Researcher: The target is an acyl carrier protein from Streptomyces, and the binder is a nanobody, with each chain numbered sequentially as shown.

Target sequence: MAAVASEDEGVPLTEAEEELVQRAWDLIAAALERDPKDLALENRLVEDLGCDDVALANISSALEMELDVDGVYEDIEDWETVDDVLESVLYYAEADDSDADTPTTA

Starting nanobody: QVQLVESGGGLVQAGGSLRLSCVVSGSESPLVVMGWYRQAPGKQRELVAAIASLGRIAYVDSVKGRFTISKDNAKKTVYLQMNSLKPEDTADYFCNLRDILDPDLNVWGQGTQVTVSS

Predicted complex (target, then binder):
């Protein structure tokens, strides 16, 4: 799955994308009742973190609700690692937003 | 405490190559952005290349196709391979690490000078 193209903005992640990733990481950790510092991108959700279908649904629901992002639930069957979850969040956040203009930073 | 140590700078003729290294010591957050910046005399420090933990990479236009950023996680080292060097690449080059989970944590190395003669 690829994020919405933001090529050649001069940064690997925009300020908005970095904030989104930070918030998503904290929500995943909270849903799993783990310290954010103990998660890793390569952690496998089922095999390493012990997620079942309910846990994965809870994670997707928390992400969609708290980050105001639609569609993350559609990817659950494709999730293997924490990295996959973050890429889904980035993908659907860009899909929800207009691509015409860059949002004003605070 | 995280510390960054750059090496690999020096004097090279135009058209030549150099490889910069940045060794990370200390505890590293699972989510970081590492980058190479440069500052020529009388100019502002500018981003050259950056790599995020998620694997995303960006370059400034003037170095695309000539410079390559990469990371060796086992050695905790970020590299900048600089090919087809030009006199305008002459600058102090600095390694930077920014923690996505702690936005106040922004660490710089001491820099390594690159001088490209014609």
């Amino acid at each position: 799955m690829a994020a919405v193209a933001s090529e050649d903005e001069g940064v690997p992640l925009t300020e908005a994308e970095e904030e989104l990733v930070q918030r998503a990481w904290d929500l995943i950790a909270a849903a799993l009742e783990r310290d954010p510092k103990d998660l890793a991108l390569e952690n496998r959700l089922v095999e390493d973190l012990g997620c079942d279908d309910v846990a994965l649904a809870n994670i997707s629901s928390a992400l969609e609700m708290e980050l105001d992002v639609d569609g993350v639930y559609e990817d659950i069957e494709d999730w293997e690692t924490v990295d996959d979850v973050l890429e889904s969040v980035l993908y659907y956040a860009e899909a929800d937003d207009s691509d015409a203009d860059t949002p004003t930073t605070a | 405490q995280v510390q960054l140590v750059e090496s690999g700078g020096g004097l090279v003729q135009a058209g030549g190559s150099l490889r910069l290294s940045c060794v990370v010591s200390g505890s590293e957050s699972p989510l970081v952005v590492m980058g190479w910046y440069r500052q020529a005399p009388g100019k502002q420090r500018e981003l050259v290349a950056a790599i995020a933990s998620l694997g995303r990479i960006a370059y400034v236009d003037s170095v695309k196709g000539r410079f390559t950023i990469s990371k060796d996680n086992a050695k905790k080292t970020v590299y900048l391979q600089m090919n087809s060097l030009k006199p305008e690449d002459t600058a102090d080059y600095f390694c930077n690490l920014r923690d996505i989970l702690d936005p106040d944590l922004n660490v710089w190395g001491q820099g390594t000078q690159v001088t490209v003669s014609s």

Modeller: The structures here are computed, and so is every effect on binding, judged from how a structure prediction model rates the interface; nothing has been measured.

Researcher: The starting nanobody is the first template. In CDR1, what does aspartate in place of Ser29 do?

Modeller: The predicted effect is neutral, so the template stays as it is. Ser29 has no steady contact with the target. Asp29 does find one: its negative charge pairs with the target's Lys37 in a salt bridge. Opposite charges suit each other, but this one probably sits at the margin of the interface and adds little to what already holds the complex together.

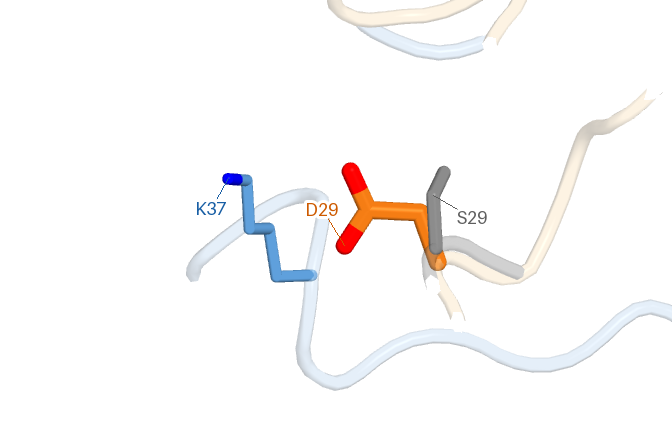
Aspartate in place of Ser29, shown with the target's Lys37; the old side chain is gray, the new one orange and the target blue. Throughout, dashed lines are the polar contacts of just the one model drawn; the text follows the consensus of the predictions, so the two can differ.

Researcher: Moving to CDR2, what about isoleucine in place of Ala52?

Modeller: The modelled interface deteriorates badly, and Ala52 stays. In the template, this small side chain rests against the target's Pro12 and Leu13. Ile52 keeps Leu13 but loses Pro12. The damage spreads to its neighbours: the binder's Ala50 and Arg56 both come away from Pro12, and Arg56 also drops its salt bridge with the target's Glu17. A likely reading is that the bulkier side chain doesn't fit in a space that alanine fills neatly.

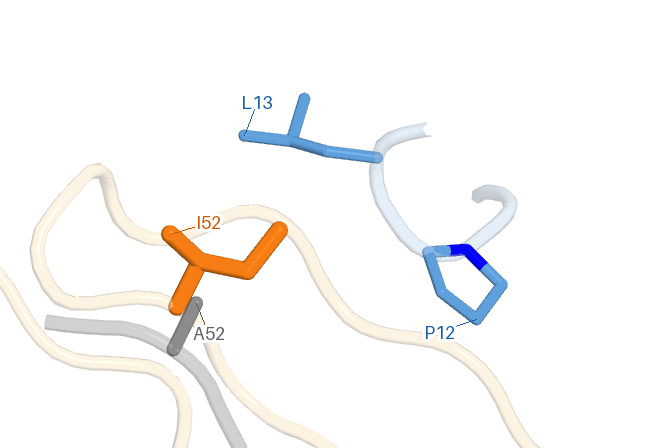
Isoleucine in place of Ala52, near the target's Pro12 and Leu13.

Researcher: Ala50 is close by in the same loop. How does threonine in its place fare?

Modeller: The predicted effect is negative, so alanine is kept. Ala50 sits against the target's Pro12, while Thr50 makes only a glancing contact there. Ala52 also loses both Pro12 and Leu13, and Arg56 loses Pro12. Threonine is larger than alanine and carries a polar hydroxyl, which is probably a poor match for the greasy face of a proline.

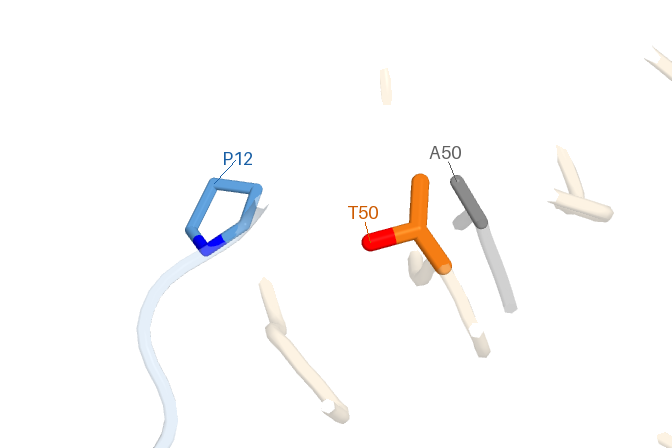
Threonine in place of Ala50, beside the target's Pro12.

Researcher: And tyrosine in place of Arg56, also in CDR2?

Modeller: This substitution sharply weakens the modelled interface, and the template keeps its arginine. Arg56 does two jobs: its long side chain lies along the target's Pro12 and Leu13, and its positive charge forms salt bridges with Glu17 and Glu87. With Tyr56 the model doesn't settle on a trustworthy placement, so there are no new contacts to interpret. Tyrosine could still offer a broad surface, but it has no positive charge to answer those two glutamates, which is the likeliest cost.

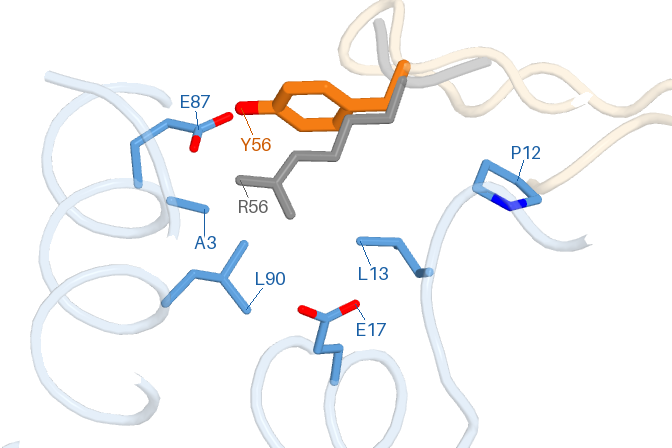
Tyrosine in place of Arg56, laid onto the earlier design's pose, with the target's Pro12, Leu13, Glu17 and Glu87 among the residues drawn.

Researcher: Back at Ala50, does serine, smaller than threonine, behave differently?

Modeller: No, the interface again deteriorates in the model, and Ala50 remains. Ser50 only grazes the target's Pro12. As with threonine, Ala52 loses Pro12 and Leu13, and Arg56 loses Pro12. The binder's Ile100 picks up the target's Val21, but that doesn't make up for the rest. Serine is close to alanine in size, so the hydroxyl that serine and threonine share looks like the more probable problem.

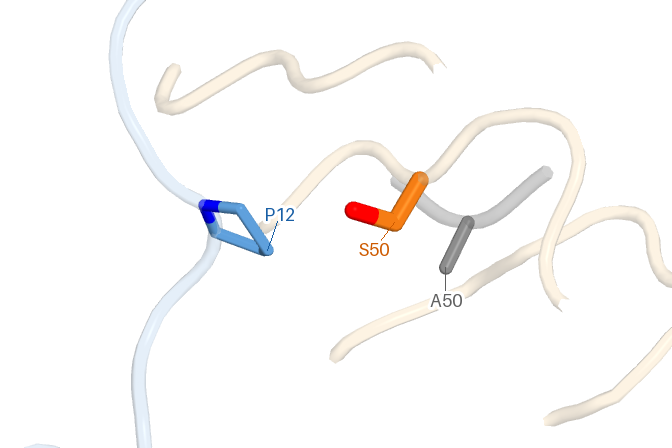
Serine in place of Ala50, beside the target's Pro12.

Researcher: What does isoleucine in place of Leu54, in CDR2, do?

Modeller: The predicted effect is positive, and this variant becomes the new template. The contacts don't explain why. Leu54 reaches the target's Leu13, Val21, Leu41 and Leu86, whereas Ile54 is seen against only Leu13 and Leu41. The side chain remains purely hydrophobic and the same size, differing only in where it branches, so it still suits this oily patch. Why fewer contacts should rate better is left open.

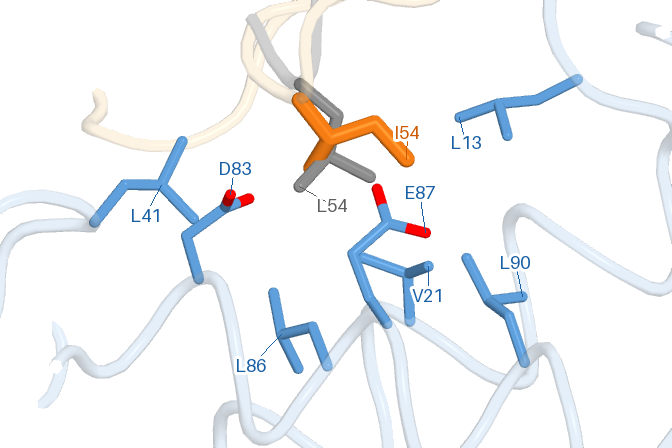
Isoleucine in place of Leu54, with the target's Leu13, Val21, Leu41 and Leu86 among the residues drawn.

Researcher: With Ile54 in the template, consider phenylalanine in place of Leu31 in CDR1.

Modeller: The modelled interface deteriorates, so Leu31 stays. This is odd at first sight, because Phe31 touches more of the target: it keeps Val21, Trp25 and Leu41 and adds Leu13 and Leu86. But Ile54 loses Leu13, Arg56 loses its salt bridge with Glu87, and Ile100 swaps its side-chain contact with Gln22 for a backbone hydrogen bond to that residue. The larger aromatic ring probably crowds its neighbours, taking ground they were using.

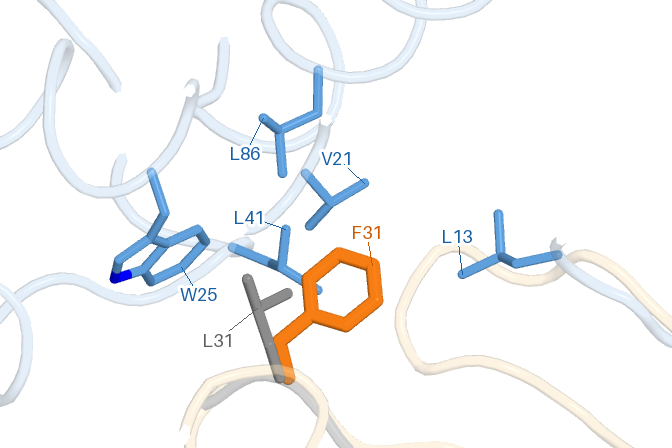
Phenylalanine in place of Leu31, surrounded by the target's Leu13, Val21, Trp25, Leu41 and Leu86.

Researcher: Ala58 is at the far end of CDR2. What happens with leucine there?

Modeller: The predicted effect is strongly negative, and alanine is retained. Ala58 lies against the target's Gly10, Val11 and Pro12. Leu58 holds all three and also reaches Asp8, yet Arg56 loses its salt bridge with Glu87. The extra bulk seems to come at the expense of the surrounding fit, so a longer list of contacts at one position is no guarantee of a better interface.

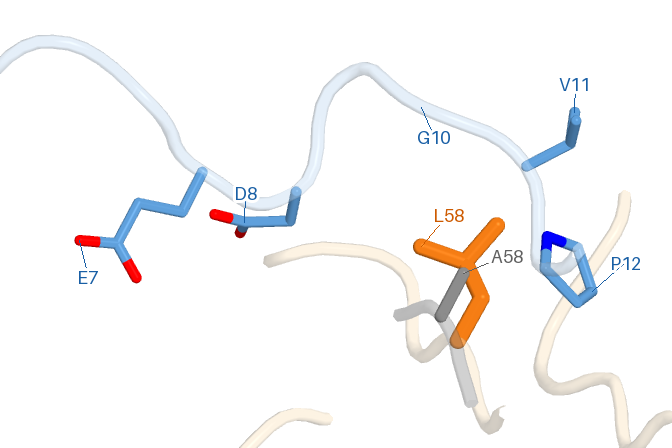
Leucine in place of Ala58, near the target's Asp8, Gly10, Val11 and Pro12.

Researcher: In CDR3, how does glycine in place of Ile100 turn out?

Modeller: Much worse in the predictions, so Ile100 is kept. Its side chain rests on the target's Gln22, and glycine, with no side chain to offer, leaves only a trace of that contact. Next to it, Leu101 shifts from Gln22 to Lys37. The simplest inference is that the interface misses the hydrophobic bulk of isoleucine.

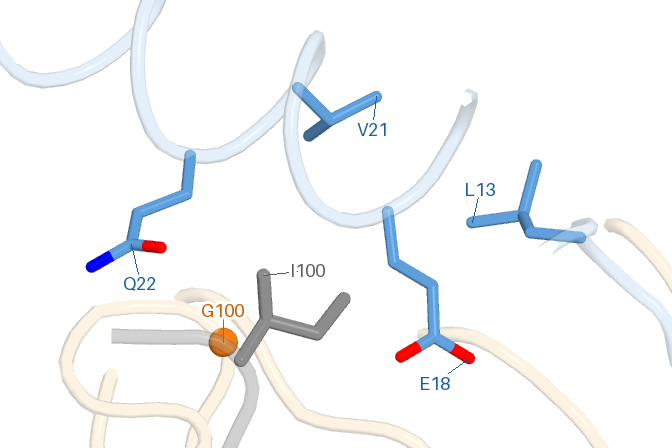
Glycine in place of Ile100, with the target's Gln22 and Val21 among the residues drawn.

Researcher: What about lysine in place of Arg98, at the start of that loop?

Modeller: The predicted effect is close to nil, and the template doesn't change. Arg98 forms a salt bridge with the target's Glu18. Lys98 preserves it and lies against the same residue, although Arg56 loses its salt bridge with Glu87 elsewhere. Both side chains are long and positively charged, which is probably what matters opposite a glutamate.

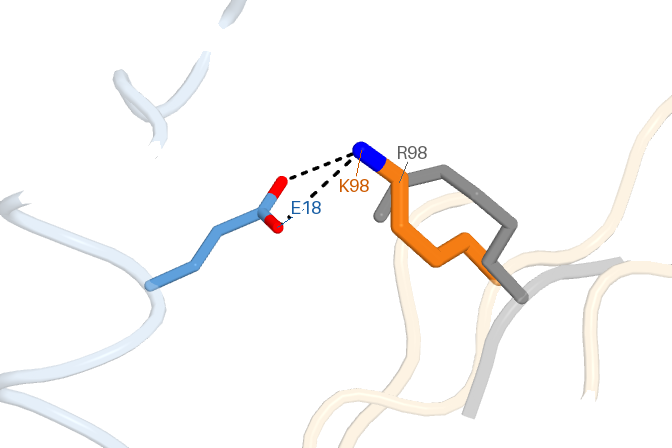
Lysine in place of Arg98, facing the target's Glu18.

Researcher: At position 100 again, tryptophan in place of Ile100 goes the other way in size. What then?

Modeller: The modelled interface suffers heavily, and isoleucine stays. The model finds no placement for this variant that it trusts, so what becomes of the Gln22 contact can't be read. Tryptophan is hydrophobic but far larger than isoleucine, and there may simply be no room for it.

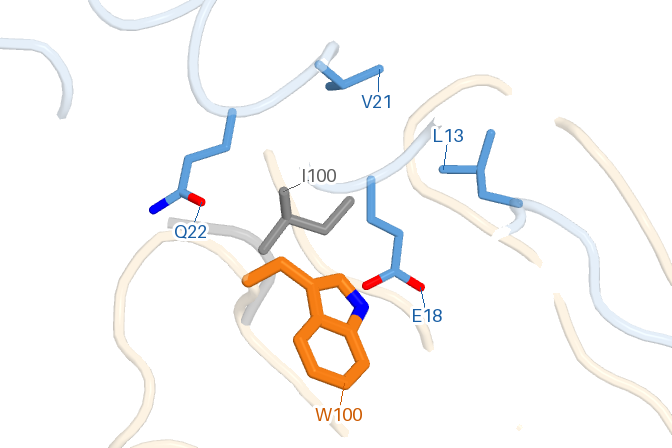
Tryptophan in place of Ile100, laid onto the earlier design's pose, with the target's Leu13, Glu18, Val21 and Gln22.

Researcher: And alanine in place of Ile100, which keeps a small hydrophobic side chain?

Modeller: That is also strongly negative in the predictions, so Ile100 survives once more. Here too the complex has no reliable modelled pose, and no contacts can be compared. Together with glycine and tryptophan, this suggests that position 100 wants a hydrophobic side chain of intermediate size: a methyl group is too little and a large double ring too much.

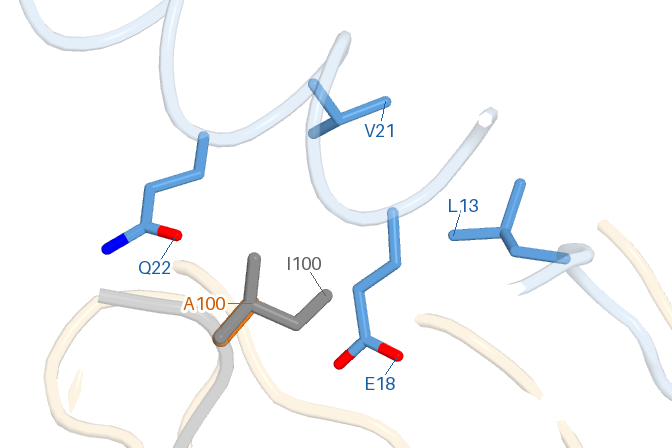
Alanine in place of Ile100, with the target's Leu13, Glu18, Val21 and Gln22.

Researcher: Returning to position 58, how does valine in place of Ala58 do?

Modeller: The interface deteriorates in the model, though less severely than with leucine, and Ala58 stays. Val58 touches the same target residues as alanine, Gly10, Val11 and Pro12, but Arg56 again loses its salt bridge with Glu87. Valine sits between alanine and leucine in size, and so does its predicted penalty, which fits the idea that bulk is unwelcome here.

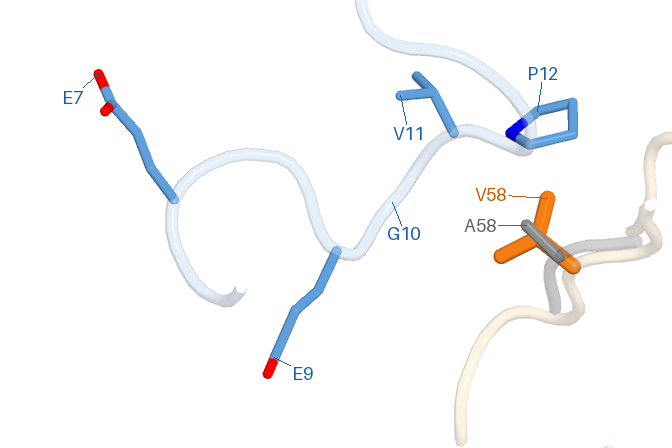
Valine in place of Ala58, near the target's Gly10, Val11 and Pro12.

Researcher: Next door, what does tyrosine in place of Ile57 change?

Modeller: Very little: the predicted effect is flat, and the template keeps Ile57. Both side chains only brush the target's Pro12. Arg56 loses its contact with Leu13, without a visible penalty overall. A position with so slight a hold on the target plausibly tolerates a big change in side chain.

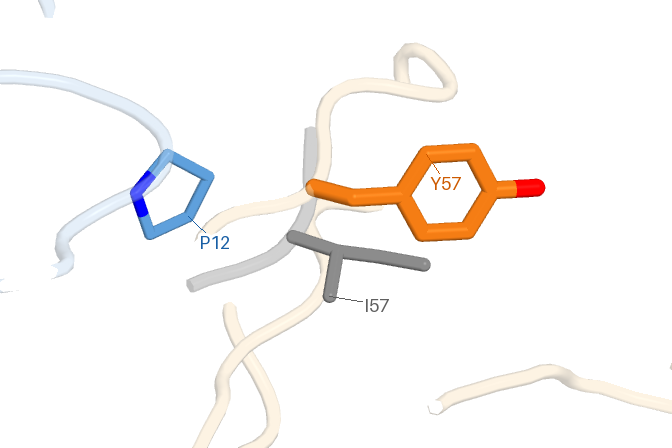
Tyrosine in place of Ile57, near the target's Pro12.

Researcher: Then glycine in place of Ala58, removing the side chain altogether?

Modeller: The modelled interface improves, and this variant, with Ile54 already in place, becomes the template. Gly58 has only light contact with the target's Gly10, Val11 and Pro12. In exchange, the binder's Val60 now rests on Glu9, and the backbone of Asp61 hydrogen-bonds to that same residue. Less bulk at 58 may let this stretch settle closer to the target.

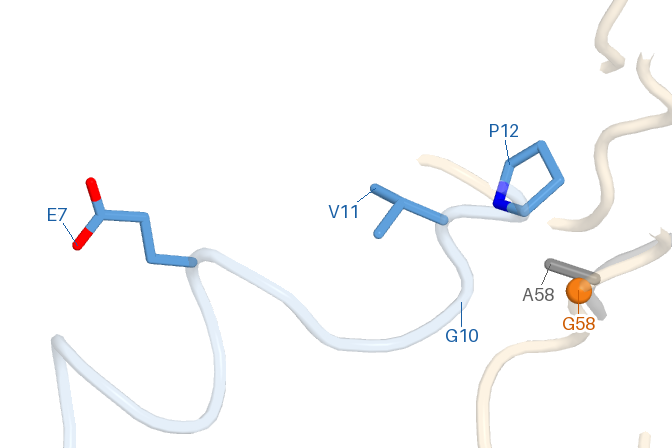
Glycine in place of Ala58, near the target's Gly10, Val11 and Pro12.

Researcher: On that template, what does valine in place of Leu101, in CDR3, do?

Modeller: The predicted effect is negative, and Leu101 is kept. Leucine lies against the target's Trp25; Val101 loses that contact and only skims Gln22. Valine is just as hydrophobic in kind but shorter, so it probably falls short of the tryptophan.

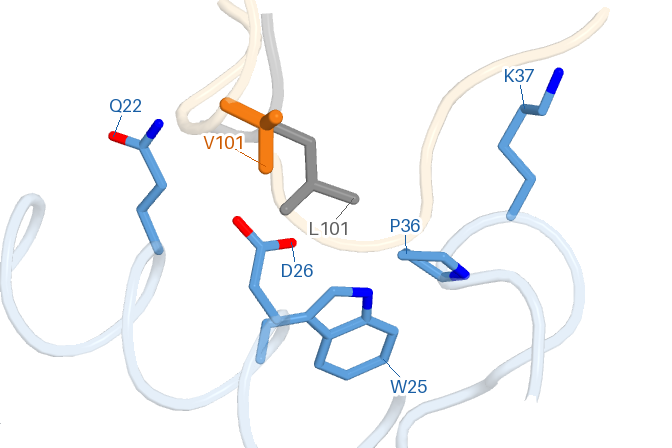
Valine in place of Leu101, with the target's Gln22, Trp25 and Lys37 among the residues drawn.

Researcher: Which design is best overall, and what does it teach about this target?

Modeller: The best is the starting nanobody with isoleucine at 54 and glycine at 58, and its modelled interface is far better than the starting one.

Final nanobody: QVQLVESGGGLVQAGGSLRLSCVVSGSESPLVVMGWYRQAPGKQRELVAAIASIGRIGYVDSVKGRFTISKDNAKKTVYLQMNSLKPEDTADYFCNLRDILDPDLNVWGQGTQVTVSS

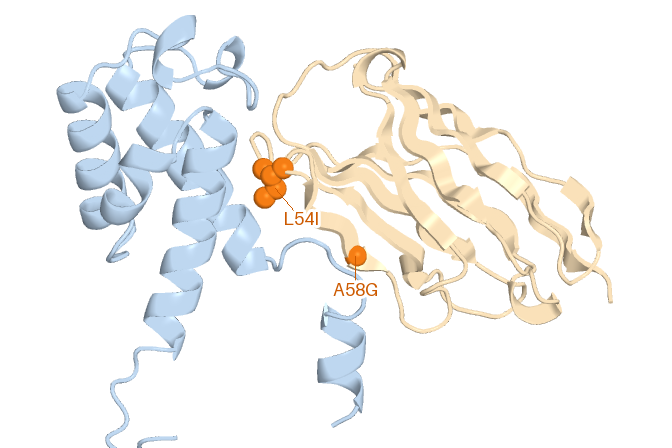
The whole final complex, target pale blue and binder pale orange, with the side chains that differ from the start as orange spheres.

Modeller: The predictions favor a binder that matches a greasy surface ringed by charge. Hydrophobic side chains carry the middle: Leu31 and Leu101 against the target's Trp25, Ile54 against Leu13 and Leu41, and Ile100 against Gln22. Size matters, since phenylalanine at 31, valine at 101 and every replacement tried at 100 are predicted to weaken binding. Around Pro12, small is favored: alanine at 50 and 52, without added hydroxyls at 50 or bulk at 52, and glycine at 58, where the predicted outcome worsens as the side chain grows. Positive charge belongs opposite the target's glutamates, with Arg56 near Glu87 and either arginine or lysine at 98 facing Glu18. Positions 29 and 57 look permissive. What to avoid is judging a substitution by its own contacts alone: phenylalanine at 31 and leucine at 58 both gain contacts, yet the interface around them is predicted to suffer.